# Nanobody substitutions against the thiamine biosynthesis protein ThiS

The target was ThiS from a Deltaproteobacteria bacterium, possibly a single domain of the protein: MRSQGLSEETLSIRVNGDLRPLAGGSTIADLLNELGLGARRMAIAVNRCVIPRSRYGEHLLEAGDRVEILEAVGGG

The starting binder was a nanobody (VHH): QVQLVESGGGLVQTGGSLRLSCAASGRTSSIYGVGWFRQAPGKEREFVSSIIWSDGTTFYANSVKGRFTISRDNAKNTVYLQMNSLKAEDTAVYYCAAGPGPSSVMPFDDLYDYWGQGTQVTVSS

The site lay across target strand residues A43, A45, E68, L70 and E71, and loop residues R41, R48, C49, V50 and A72 through G76, the last stretch forming the C-terminal tail. Residues are numbered sequentially along each chain, not by an antibody scheme. All structures and outcomes here were computed, and none was measured.

In the starting model, the binder's CDR2 ran along the target's tail, while CDR3 covered the strands and reached target R48 and V50. From the framework, binder F47 touched target L70 and binder Y60 touched target V73. Each mutant was made from the template, meaning the best design up to that point, and compared with it.

## F to Y at position 59

Substituting Y for F at position 59, in CDR2, left predicted affinity about the same, and the template stayed. Both rings rested against target A43, L70, E71 and A72. The added hydroxyl found no hydrogen bond partner on the target, so the shared aromatic ring probably did the work.

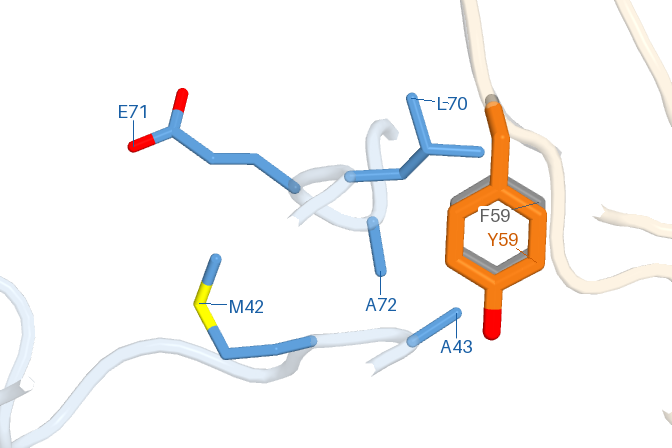
F to Y at position 59 near target A43, L70, E71 and A72, with the old side chain in gray, the new one in orange and target residues in blue. Dashes in these pictures mark polar contacts in a single prediction; some don't hold up in repeat predictions, and the text doesn't count them.

## F to P at position 59

With F to P at position 59, the mutant ranked far lower and was dropped. It could not be placed on the target with confidence, so there were no new contacts to compare. Proline removes the ring that covered target A43, L70, E71 and A72, and it constrains the backbone beside binder T58, which paired with the target's tail. Either effect could have contributed.

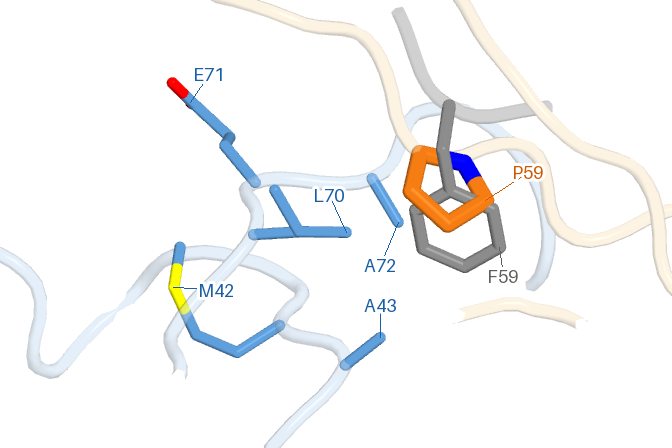
F to P at position 59, shown with target M42, A43, L70, E71 and A72.

## T to V at position 57

T to V at position 57, in CDR2, scored level with the template and was not adopted. The threonine had hydrogen bonded to target R41, whereas valine, similar in shape but lacking the hydroxyl, lay against R41 and A72. Either the bond was worth little or the nonpolar contact made up for it.

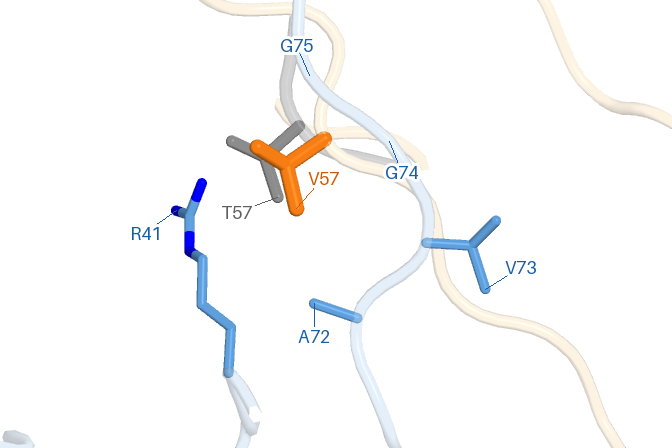
T to V at position 57 beside target R41 and tail residues A72 to G75.

## M to L at position 106, F to K at 108 and D to N at 110

Three CDR3 substitutions, M to L at position 106, F to K at 108 and D to N at 110, sent computed binding sharply down and were discarded. No reliable binding pose emerged. In the template, binder M106 had contacted target A43, I44 and E68, binder F108 had covered target A45, R48 and E68, and binder D110 had formed a salt bridge with target R48. The mutant removed a negative charge and added a positive one near that arginine, which may have been unfavorable, but it could not separate the three effects.

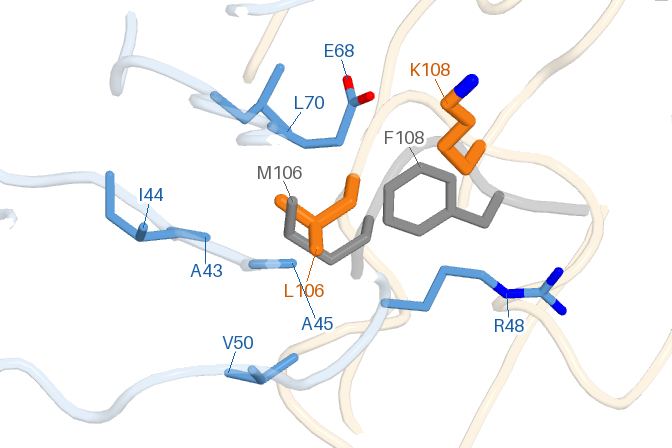
M to L at position 106 and F to K at 108, among target residues including A43, A45, R48 and E68.

## D to A at position 110

Predicted affinity was far lower with D to A at position 110, and the template stood. Alanine has neither the charge nor the reach to pair with target R48, and the model again gave no dependable pose. So large a loss from one small side chain suggested that the salt bridge anchored CDR3.

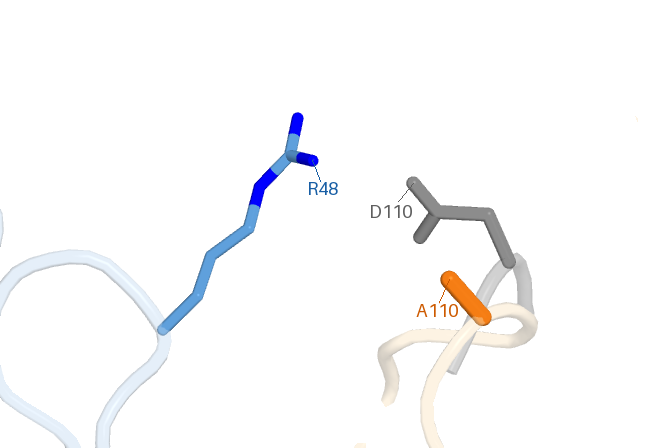
D to A at position 110, shown with target R48.

## F to R at position 59

F to R at position 59 scored far below the template and was rejected. The mutant's position on the target was too uncertain to read contacts from. Arginine put a flexible, charged chain where a ring had covered the largely nonpolar patch around target A43, L70 and A72, and nearby E71 evidently offered no rescue. Together with tyrosine and proline, this pointed to a preference for an aromatic residue.

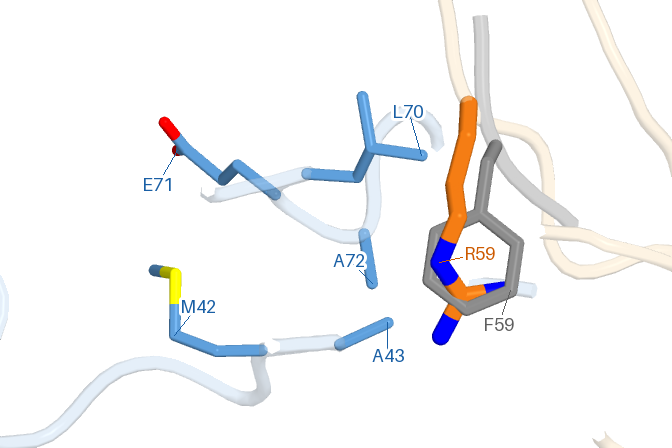
F to R at position 59, with target M42, A43, L70, E71 and A72.

## T to Q at position 57

Computed binding went down with T to Q at position 57, so threonine stayed. Glutamine touched target A72 but lost the hydrogen bond to R41. Valine had given up the same bond at no clear cost, so the likelier explanation was that a compact, branched side chain fitted here better than a long one.

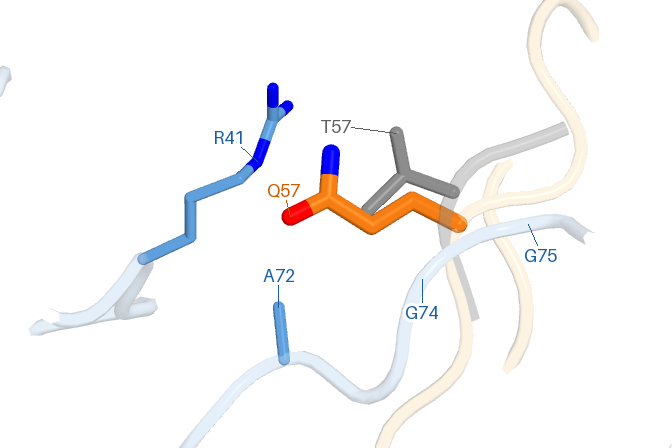
T to Q at position 57 near target R41, A72, G74 and G75.

## T to E at position 58

T to E at position 58, in CDR2, ranked higher and became the template. Threonine had made two hydrogen bonds to the backbone of target V73, one of them from its own backbone. Glutamate kept that backbone pairing and traded the other bond for packing against V73, while binder T57 gained contact with target A72. No salt bridge appeared, so the benefit may have come from a closer fit along the tail.

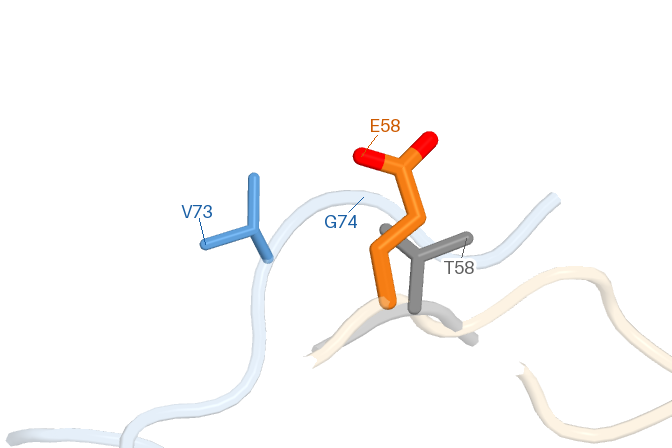
T to E at position 58 alongside target V73 and G74.

## D to N at position 110

On the new template, D to N at position 110 made predicted affinity much lower and was not kept. Asparagine still reached target R48, but through a hydrogen bond in place of the salt bridge. Binder P102 also lost target V50, although binder P107 picked up target E68. Because asparagine closely matches aspartate in size, this result and the alanine mutant implied that the negative charge itself mattered.

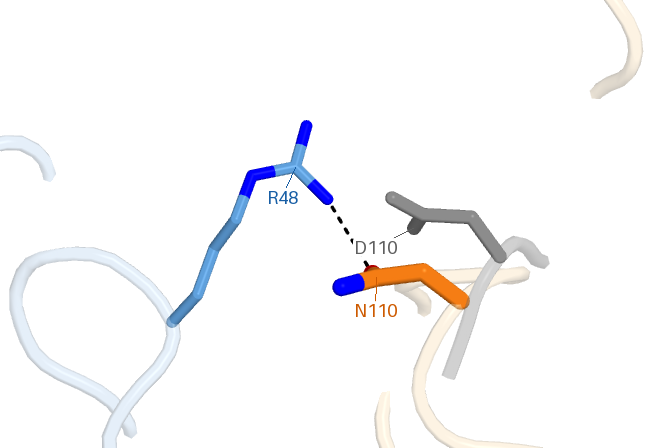
D to N at position 110 next to target R48.

## G to I at position 56, E to M at 58 and P to V at 102

The mutant combining G to I at position 56, E to M at 58 and P to V at 102 scored below the template and was set aside. In CDR2, the glycine had grazed target V73 and G75, whereas isoleucine made no lasting contact. Methionine preserved both the backbone bond and the packing at V73, and valine in CDR3 still touched target V50. Binder T57 lost target A72, and binder P107 gained target E68. These modest shifts did not identify a cause, though replacing glycine or proline can alter a loop's preferred shape.

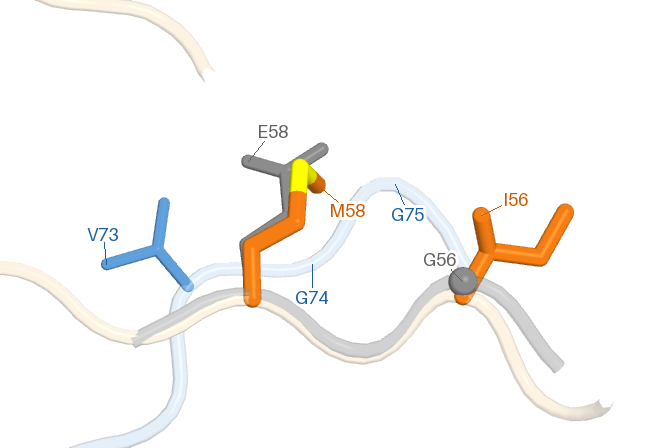
E to M at position 58 and G to I at 56, with target V73, G74 and G75.

## S to E at position 103

S to E at position 103, in CDR3, raised computed binding and was carried forward. Serine had only brushed target R48 and V50. Glutamate lay against V50 and hydrogen bonded to its backbone. The longer side chain plausibly helped in two ways, with its methylene groups meeting the valine and its carboxylate accepting a bond from the main chain.

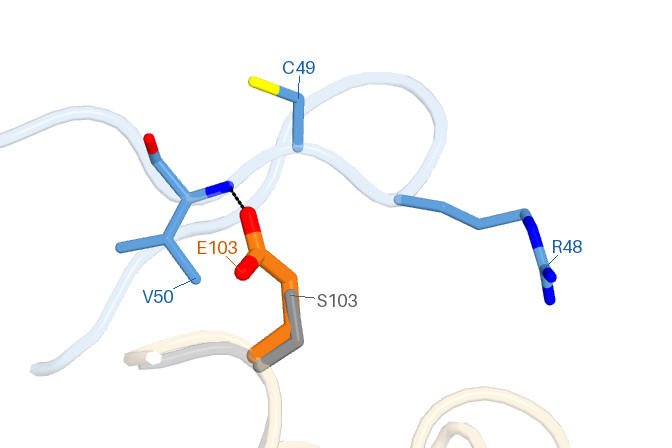
S to E at position 103 beside target R48, C49 and V50.

## V to I at position 105, F to Y at 108 and L to K at 111

Together, V to I at position 105, F to Y at 108 and L to K at 111 scored above the template and replaced it. All three lay in CDR3. Isoleucine, like valine, was only marginally in contact with target A43 and L70. Tyrosine kept the ring against target A45 and R48 but no longer touched E68, and lysine only skimmed R48, where leucine had packed. Elsewhere, binder E103 gained target C49 and binder P107 gained target E68. The loop may have settled better as a whole, but no single substitution could be credited.

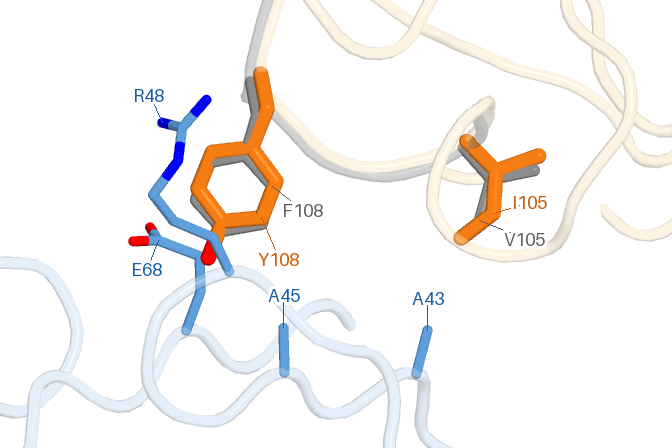
F to Y at position 108 and V to I at 105, with target A43, A45, R48 and E68.

## P to N at position 102, E to Q at 103 and D to L at 110

Predicted affinity fell steeply with P to N at position 102, E to Q at 103 and D to L at 110, and none was retained. Asparagine and glutamine both still touched target V50, but position 103 lost its hydrogen bond to the V50 backbone and its contact with C49. Leucine scarcely met target R48, leaving no salt bridge, while binder M106 gained target I44. Given the single mutants at 110, losing the aspartate could have been enough, though the other two substitutions may have added to the drop.

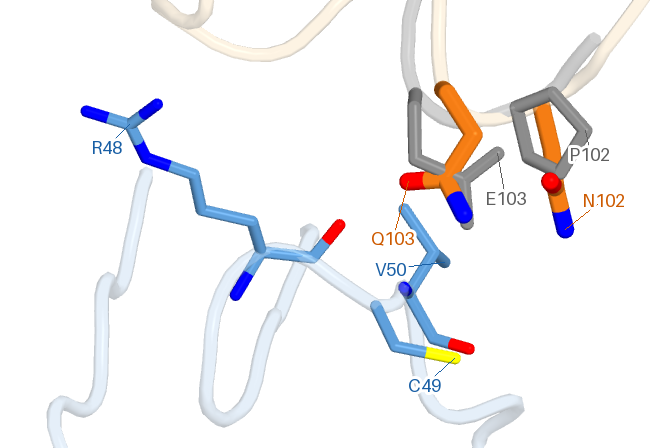
E to Q at position 103 and P to N at 102 near target R48, C49 and V50.

## Y to V at position 108

Y to V at position 108 ranked much lower, so tyrosine stayed. The ring had spanned target A45 and R48, but valine reached only R48. Binder E58 also lost its packing on target V73, and a new contact between binder M106 and target I44 did not compensate. A broad ring, whether phenylalanine or tyrosine, seemed necessary to cover the small alanine while lying against the arginine.

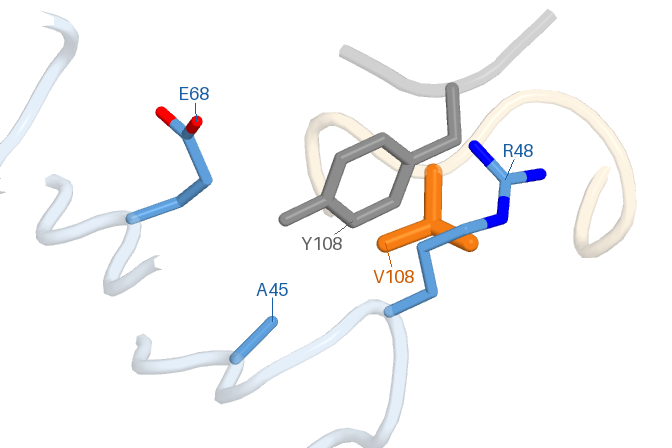
Y to V at position 108, shown with target A45, R48 and E68.

## D to S at position 55

Computed binding held about steady with D to S at position 55, in CDR2, and the template was unchanged. The aspartate had made a backbone hydrogen bond to target G76 in the starting model, but in this template it only grazed G75 and G76. Serine made faint contact with G75 alone. The tip of the tail appeared to ask little of this side chain.

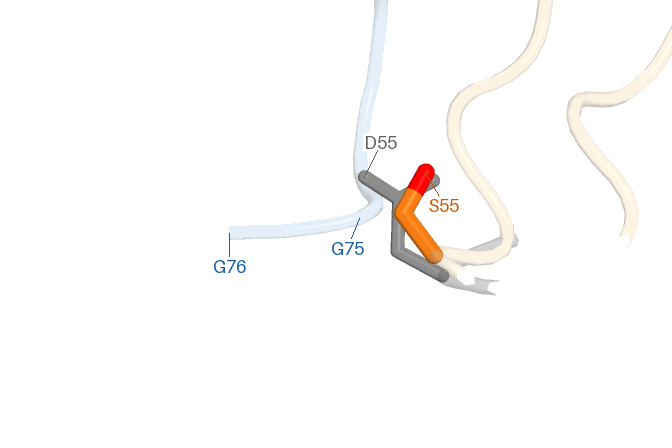
D to S at position 55 near target G75 and G76.

## K to D at position 111

K to D at position 111 gave lower predicted affinity and was not taken up. Lysine had hardly engaged target R48, whereas aspartate formed a salt bridge with it. Binder Y108 meanwhile gained a hydrogen bond to target E68 and lost contact with A45. One reading is that a second acid beside binder D110 pulled the loop out of register, and that the new polar bonds were worth less than the lost packing.

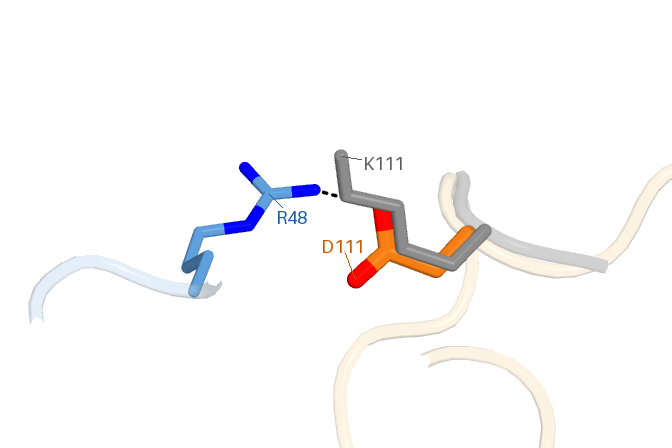
K to D at position 111, shown with target R48.

## The resulting design

The best design carried T to E at position 58, S to E at 103, V to I at 105, F to Y at 108 and L to K at 111. It ranked far above the starting nanobody, and its interface was predicted with confidence.

Its sequence was: QVQLVESGGGLVQTGGSLRLSCAASGRTSSIYGVGWFRQAPGKEREFVSSIIWSDGTEFYANSVKGRFTISRDNAKNTVYLQMNSLKAEDTAVYYCAAGPGPESIMPYDDKYDYWGQGTQVTVSS

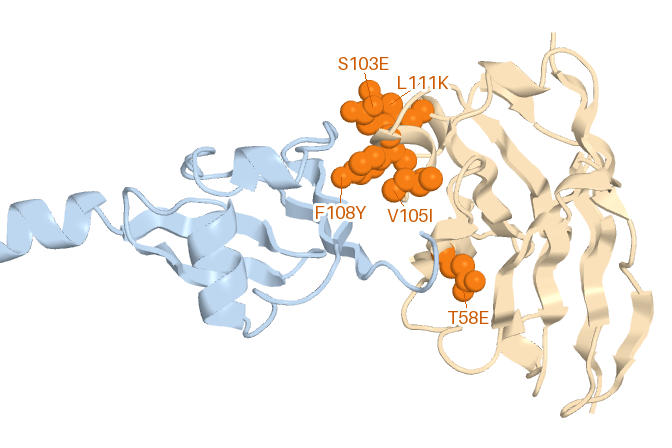
The whole complex, with the target in pale blue, the binder in pale orange and the side chains that differ from the start as orange spheres.

## What ThiS wants from a binder

The predictions favored a negative charge at binder position 110, paired with target R48, and aromatic rings at positions 59 and 108. Phenylalanine or tyrosine at 59 covered target A43, L70, E71 and A72, and the ring at 108 spanned A45 and R48. Binder M106, P107 and F47 added nonpolar contact around target L70, though none was tested alone.

At the edges, the models preferred glutamate at 103, bonded to the backbone of target V50, and glutamate at 58, packed against target V73 with the backbone pairing intact. Position 57 suited compact threonine or valine, and position 55 accepted aspartate or serine.

The predictions argued against neutralizing 110, placing proline or arginine at 59, shrinking 108 to valine and lengthening 57 to glutamine. They also disfavored aspartate at 111, where an extra salt bridge to target R48 came with lost coverage of A45.